# Reading a minibinder interface, mutation by mutation

The binder covers a target surface made of a glycine-rich loop, neighbouring strands and a helix studded with basic and aromatic side chains. The target is a nuclear transport factor 2 family protein from an unclassified Rhodococcus, and the binder is an 87-residue helical minibinder.

Target sequence: MNNPRAHAASRATARETVERYYELIDNGEVEAIDTFVVEHFSADSFVHRPESLRGGGRLDGLERVRRFSTSAAKHSGGPGAMRIGTVLVDPCADGWNILVELHFRIGDNWSRAMEWWTFHDGKATGIQAFYWDTAAMLAPASANVETV

Starting binder: DIIEIAKKARANVGDLDEMDRAINIIYREVKSNPKYSKIVFDVAEILFYIYGIIREGKSNPDGKPSPENVAELYEYFDELIALLSKQ

Predicted starting complex, target first:
Amino acid sequence: MNNPRAHAASRATARETVERYYELIDNGEVEAIDTFVVEHFSADSFVHRPESLRGGGRLDGLERVRRFSTSAAKHSGGPGAMRIGTVLVDPCADGWNILVELHFRIGDNWSRAMEWWTFHDGKATGIQAFYWDTAAMLAPASANVETV
Amino acid sequence: DIIEIAKKARANVGDLDEMDRAINIIYREVKSNPKYSKIVFDVAEILFYIYGIIREGKSNPDGKPSPENVAELYEYFDELIALLSKQ
């Protein structure tokens, strides 16, 4: 990318896509996030969560990403249950790597993750989640989840 | 055995703790039993959606799933039972 203005705009657009995705989930915007995913994710995009979690593993393709995203928005913990911290944007050959520090509430306790986004050709191609404390995420909803 | 556990949980979707226990038992069996090896991720996906409704229900003022979510739970459990029954 030899045009500094186009490069800077591409970087800003990728970052805004990531931030908007989490905002739509946190606000429970089911219809909006479905439309958003169709517009901003590639046809072969994926979501990959640790296989130790309930529903973990790799969900391949836009249809599964849409189903995942709408479910996450529909069943979110309500506004403010998900907060973005540090966002790191690093270029790659024809796109971006974006690492997001994410804080989210499970029951009465806060948890932390890093989520790695990849972008190619202006579209999100994948999200990989790395959770600080998967044991806390495996606990029953009614149980004490402090495990660190 | 886990098909009957899924059917019992479906029959009692108002009991969030029962559903949580049921999906934990089902998931452990599906991950460990070679009989289910080809459907592990399909089952896991459905259980993720059920778990999302469980978490939402725990946050509701009455501690129960909404009527819309109950209808959705029936669909997810039917899908789950169909997957398990094909093995």
């Amino acid at each position: 990318m030899n045009n500094p203005r186009a490069h800077a705009a591409s970087r800003a657009t990728a970052r805004e896509t990531v931030e908007r995705y989490y905002e739509l989930i946190d606000n429970g915007e089911v219809e909006a996030i479905d439309t958003f995913v169709v517009e901003h994710f590639s046809a072969d995009s994926f979501v990959h969560r640790p296989e130790s979690l309930r529903g973990g593993g790799r969900l391949d393709g836009l249809e599964r990403v849409r189903r995942f995203s709408t479910s996450a928005a529909k069943h979110s913990g309500g506004p403010g249950a998900m907060r973005i911290g540090t966002v790191l944007v690093d270029p790659c050959a024809d796109g971006w790597n974006i690492l997001v520090e994410l804080h989210f509430r499970i029951g009465d306790n806060w948890s932390r993750a890093m989520e790695w986004w990849t972008f190619h050709d202006g579209k999100a191609t994948g999200i990989q989640a790395f959770y600080w404390d998967t044991a806390a995420m495996l606990a029953p909803a009614s149980a004490n989840v402090e495990t660190v | 055995d886990i098909i009957e556990i899924a059917k019992k949980a479906r029959a009692n979707v108002g009991d969030l703790d029962e559903m949580d226990r049921a999906i934990n038992i089902i998931y452990r069996e599906v991950k460990s039993n070679p009989k289910y090896s080809k459907i592990v991720f399909d089952v896991a996906e459905i259980l993720f959606y059920i778990y999302g409704i469980i978490r939402e229900g725990k946050s509701n003022p009455d501690g129960k799933p909404s009527p819309e979510n109950v209808a959705e739970l029936y669909e997810y459990f039917d899908e789950l039972i169909a997957l398990l029954s094909k093995q």

All structures and outcomes here come from computational prediction of the interface, not from measurement. Each round mutates the incumbent, the best binder so far.

## Round 1

What follows from Asp20 to Asn in helix 2 and Glu72 to Ala in helix 4?

Predicted binding is reduced. Asp20 normally forms a salt bridge with target Arg54, while Glu72 pairs with target Lys74 and hydrogen-bonds to His75. The mutant cannot be placed reliably, plausibly because two complementary charges are gone. The starting design stays.

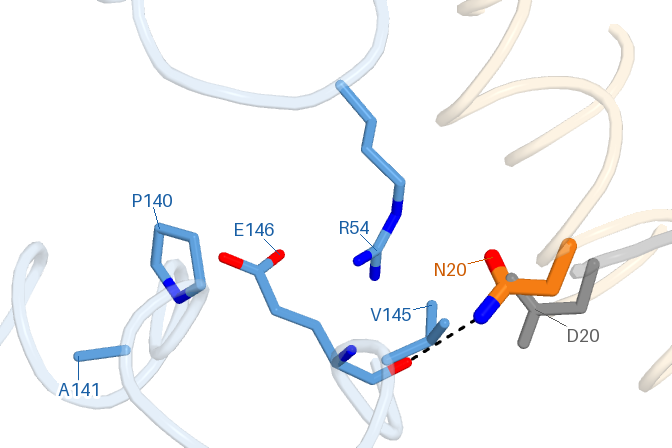
Asp20 to Asn near target Arg54 and Ala141, with the old side chain gray, the new one orange and target residues blue. Each close-up shows one of several predicted models, with close polar atoms joined by dashes; some don't hold up in repeat predictions, and the text doesn't count them.

## Round 2

How do Glu45 to Phe and Lys58 to Trp, both in helix 3, fare?

Predicted binding is greatly reduced, and both are dropped. Glu45 lies against target Leu59 and pairs with Arg64, whereas Lys58 only grazes target Ala141. The mutant's placement is uncertain, and either lost charge or added bulk could be responsible.

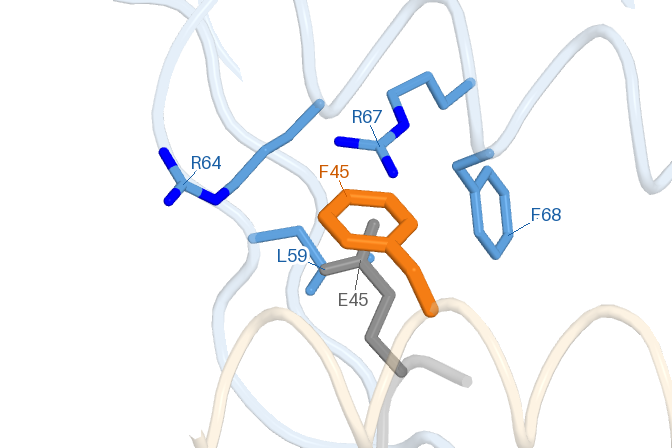
Glu45 to Phe beside target Leu59, Arg64 and Arg67.

## Round 3

What about Arg55 to Ala with Lys58 to Gln in helix 3?

Predicted binding is essentially unchanged, so the incumbent stays. Neither residue at 55 holds a steady contact, and Gln58 merely brushes target Ala141 and Ser142. Both positions seem peripheral in this design.

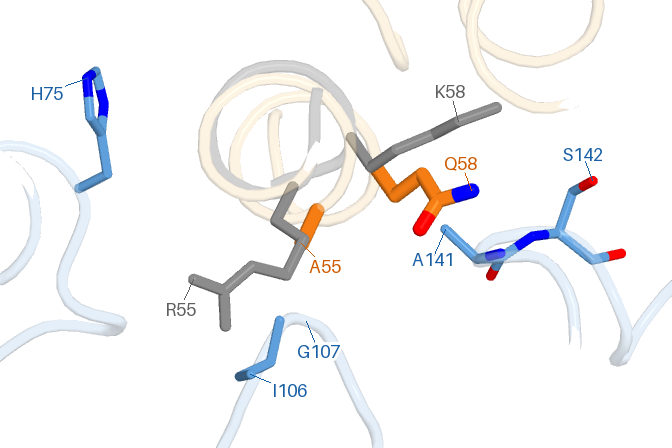
Arg55 to Ala and Lys58 to Gln near target Ile106, Ala141 and Ser142.

## Round 4

What happens with Ile53 to Met in helix 3 and Tyr76 to Val in helix 4?

The pair reduces predicted binding and is discarded. Ile53 rests against target His75, and Tyr76 skims target Arg67. No dependable arrangement emerges for the mutant, leaving the cause unresolved.

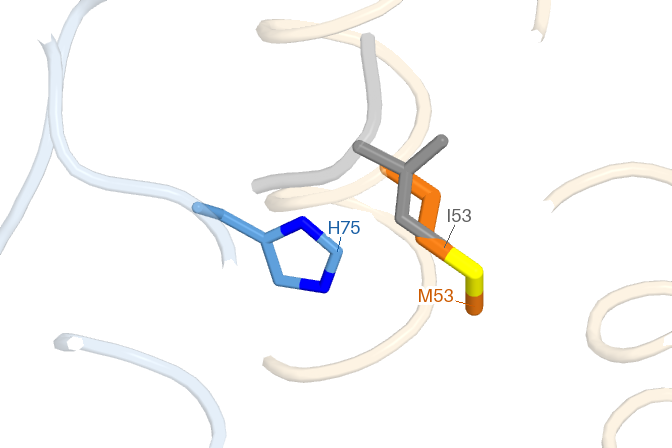
Ile53 to Met beside target His75.

## Round 5

What does Tyr27 to His do in helix 2?

Predicted binding is greatly improved, making this the incumbent. Tyr27 hydrogen-bonds to the backbone of target Glu51 and leans on Leu53. His27 instead lies against target Gly55 and Gly56, where a smaller ring may fit the loop better. Elsewhere, binder Glu68 gains a salt bridge with target Lys74.

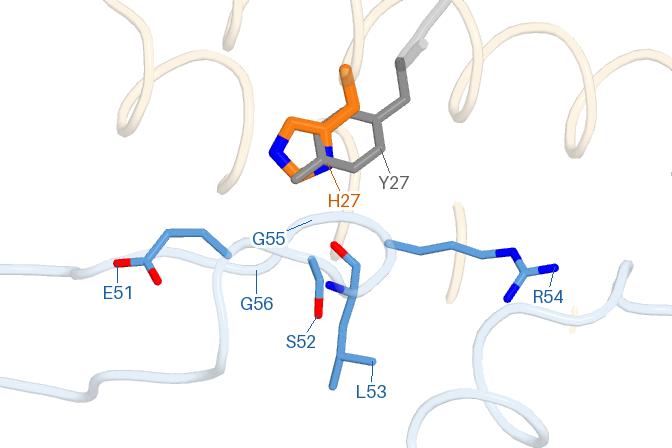
Tyr27 to His along the target loop from Glu51 to Gly56.

## Round 6

How does Lys31 to Leu, further along helix 2, compare?

Predicted binding is sharply reduced, so Lys31 stays. Its amine donates a hydrogen bond to the backbone of target Glu51, which leucine can only lean against. Binder His27 picks up a bond to that backbone but leaves target Gly55, suggesting that lysine helps position the helix.

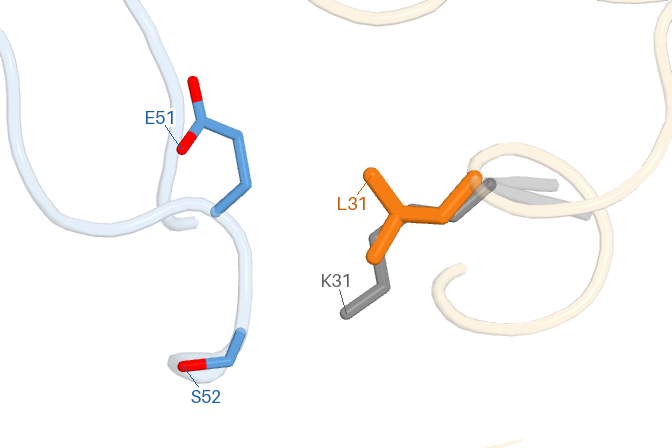
Lys31 to Leu near target Glu51 and Ser52.

## Round 7

What comes of Ala44 to Gly in helix 3?

This greatly reduces predicted binding and is set aside. Ala44 nestles against target Gly55, whereas glycine makes a backbone hydrogen bond to it. Binder His27 loses target Gly55, and binder Lys31 switches from target Glu51 to Ser52. In this design, the methyl group may keep the loop aligned.

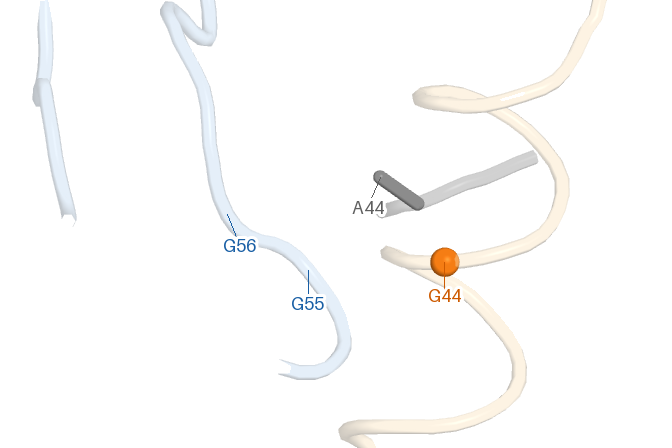
Ala44 to Gly facing target Gly55 and Gly56.

## Round 8

What is the effect of Glu68 to Gly with Glu72 to Met in helix 4?

Predicted binding is heavily reduced, and the glutamates stay. Both form salt bridges with target Lys74, and Glu72 also bonds to target His75. The mutant finds no trustworthy position, perhaps because Lys74 loses its partners, though glycine may also loosen the helix.

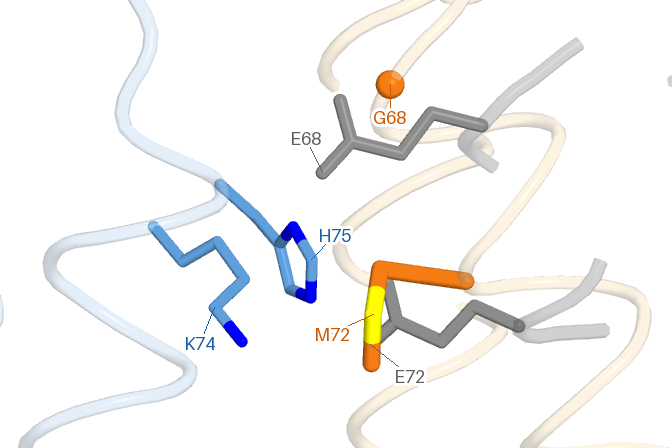
Glu68 to Gly and Glu72 to Met near target Lys74 and His75.

## Round 9

How does Glu45 to Tyr work alongside Lys58 to Gln?

Predicted binding is greatly reduced, with no reliable placement, and the incumbent stands. Glu45 now bridges target Arg64 and Arg67, and Lys58 bonds to the backbone of target Ala141. Since Gln58 is tolerated in round 3, suspicion falls on losing Glu45, although that earlier background differs.

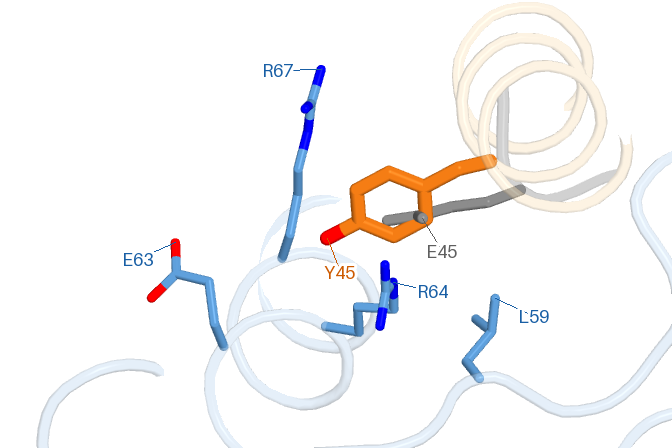
Glu45 to Tyr among target Leu59, Arg64 and Arg67.

## Round 10

What does Phe48 to Ala do in the middle of helix 3?

Predicted binding is reduced, so Phe48 remains. Its ring sits among target Arg49, Gly55 and Phe68, of which alanine reaches only Gly55, probably leaving a gap. Binder Phe41 also loses touch with target Gly57 and Arg58.

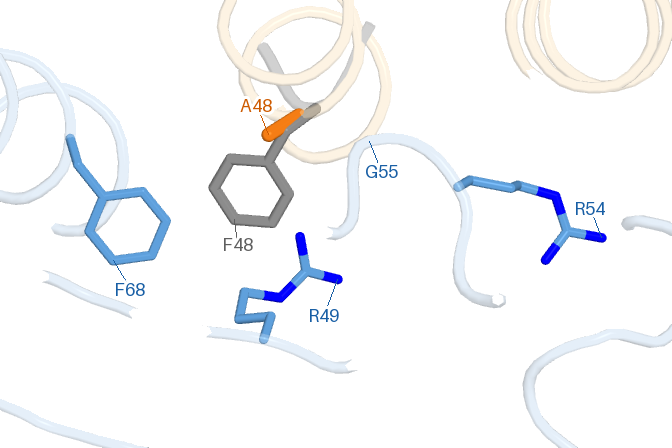
Phe48 to Ala among target Arg49, Gly55 and Phe68.

## Round 11

What about Asp20 to Trp?

Reduced predicted binding leaves Asp20 in place. Tryptophan lies against target Arg54 but gives up the salt bridge to it and a hydrogen bond to the backbone of target Ala141. As round 1 hints, negative charge seems useful here.

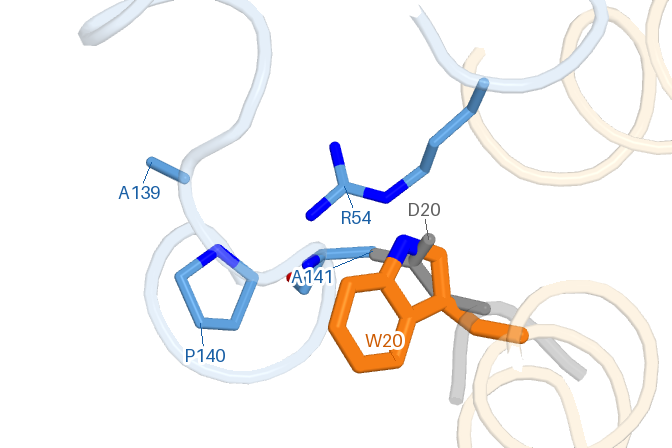
Asp20 to Trp near target Arg54, Pro140 and Ala141.

## Round 12

How does Phe48 to Ile fare?

Predicted binding is reduced, and the mutation is dropped. Isoleucine keeps target Gly55 and Phe68 and adds Leu59, but misses Arg49, while binder Phe41 again loses its strand contacts. A flat aromatic face may suit this pocket better than a branched chain.

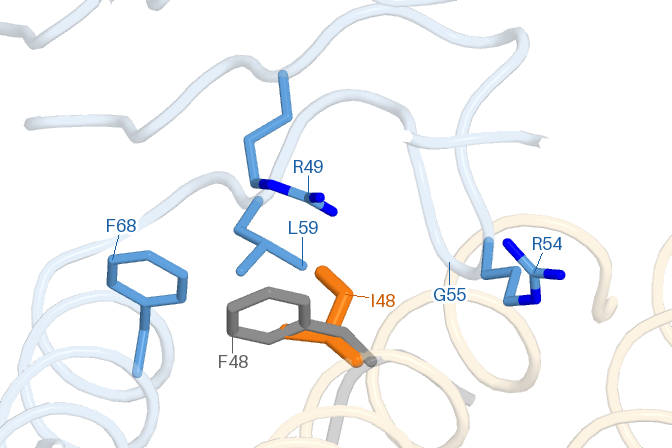
Phe48 to Ile among target Arg49, Leu59 and Phe68.

## Round 13

What follows from Asn24 to Ser in helix 2 with Lys58 to Met?

Predicted binding is improved, and both enter the incumbent. Serine, like asparagine, only grazes target Arg54. Methionine gives up lysine's backbone hydrogen bond, keeps target Ala141 and Ser142, and reaches Val145. That nonpolar contact may help, but neither mutation is tested alone.

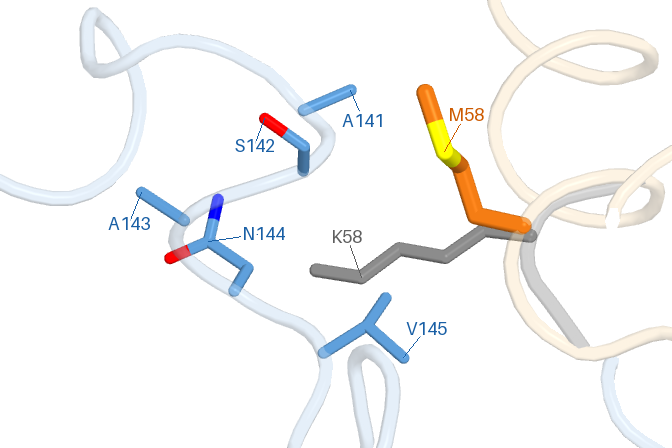
Lys58 to Met beside target Ala141, Ser142 and Val145.

## Round 14

What does Tyr51 to Leu do in helix 3?

It improves predicted binding and is carried forward. Both side chains lie against target Arg54, so the difference seems indirect. Binder Asp20 gains a backbone hydrogen bond to Arg54 and contact with target Pro140, while binder His27 shifts its bonding to target Ser52. The smaller leucine may let its neighbours settle.

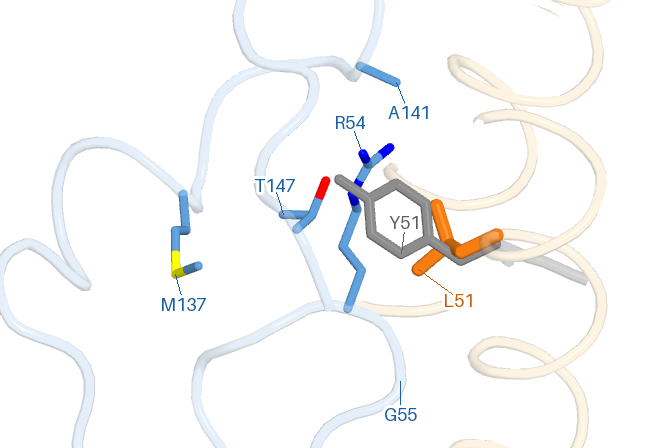
Tyr51 to Leu near target Arg54, Met137 and Ala141.

## Round 15

What comes of Arg55 to Lys?

Predicted binding is reduced, so Arg55 stays. Arginine brushes target Ile106, and lysine makes no lasting contact. So faint a contact does not explain the result, especially as alanine is tolerated in round 3.

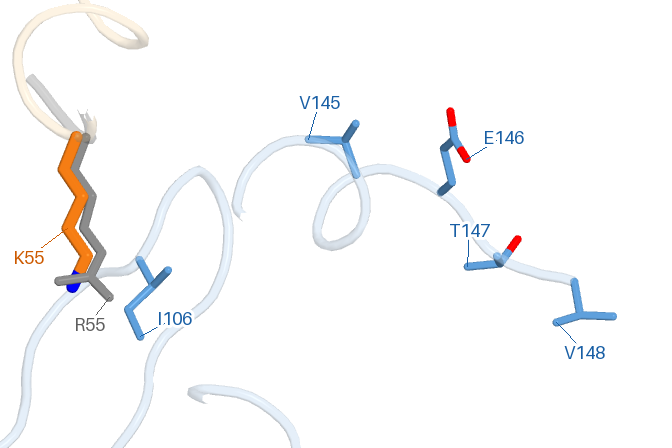
Arg55 to Lys near target Ile106 and Val145.

## Round 16

How do Phe41 to Asp and Phe48 to Trp, both in helix 3, compare?

Predicted binding is improved, and the pair joins the incumbent. Phe41 lies against target Glu51, Gly57 and Arg58, whereas aspartate only skims the strand from Gly57 to Leu59. Trp48 keeps phenylalanine's partners and adds target Leu53, Gly56 and Tyr131. Fuller filling of the pocket or an acid near Arg58 could each contribute.

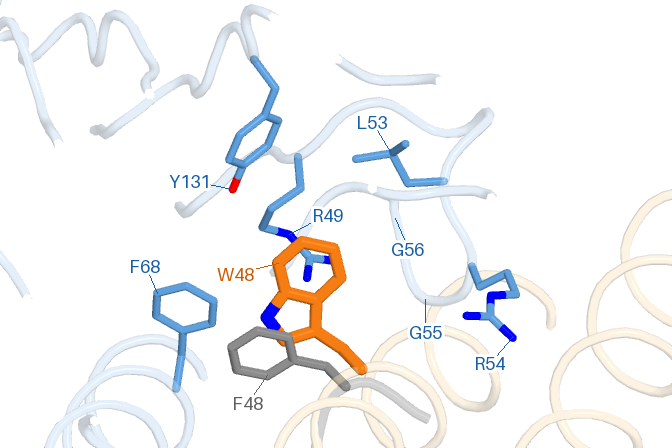
Phe48 to Trp among target Arg49, Leu53, Phe68 and Tyr131.

## Round 17

What happens with Ala44 to Gly and Trp48 to Phe?

Predicted binding is about unchanged, and the incumbent stays. Gly44 only grazes target Gly55 and Gly56, and Phe48 gives up tryptophan's extra contacts. Binder Asp41 gains a hydrogen bond to the backbone of target Arg58, which may compensate, though it also nears the like-charged Glu51. Tryptophan therefore cannot take sole credit for round 16, and glycine's cost appears to depend on context.

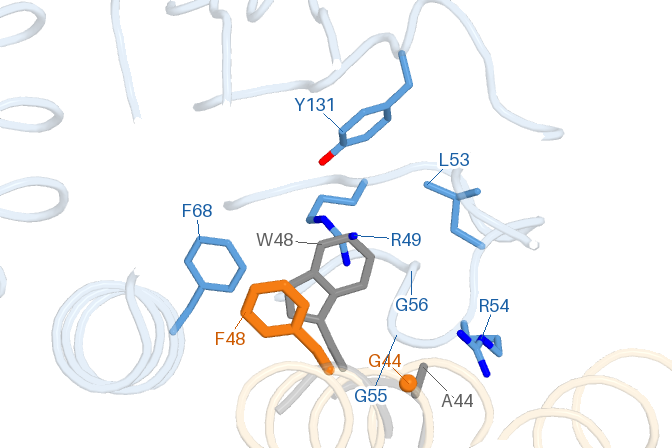
Ala44 to Gly and Trp48 to Phe near target Arg49, Gly55 and Phe68.

## The resulting design

The best design comes from round 16 and carries Asn24 to Ser, Tyr27 to His, Phe41 to Asp, Phe48 to Trp, Tyr51 to Leu and Lys58 to Met. Its interface is confidently modelled, and its predicted binding is greatly improved over the start.

Final binder: DIIEIAKKARANVGDLDEMDRAISIIHREVKSNPKYSKIVDDVAEILWYILGIIREGMSNPDGKPSPENVAELYEYFDELIALLSKQ

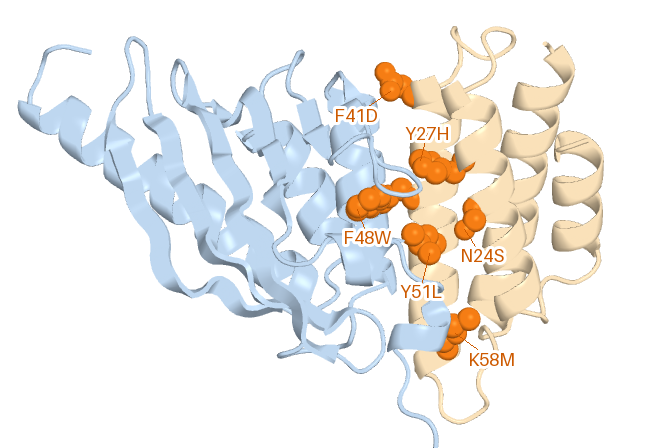
The whole final complex, with the target pale blue, the binder pale orange and side chains that differ from the start as orange spheres.

## What this target wants

The predictions favor acidic side chains facing the target's basic ones: binder Asp20 at Arg54, Asp42 and Glu45 at Arg64, Glu45 and Glu79 at Arg67, and Glu72 at Lys74. Every round that replaces Asp20, Glu45 or Glu72 reduces predicted binding, though only Asp20 is changed alone.

At the centre, they favor an aromatic at binder position 48, either Trp or Phe, against target Arg49 and Phe68, with binder Tyr49 alongside. Along the target loop, His27 and Leu51 outperform the bulkier tyrosines, Lys31 supplies a hydrogen bond, and alanine is the safer choice at 44. Ser24, Asp41 and Met58 are supported only as members of pairs.

The changes to avoid, as modelled, are removing the paired acids, putting Ala or Ile at 48, and replacing Lys31 with Leu or Arg55 with Lys.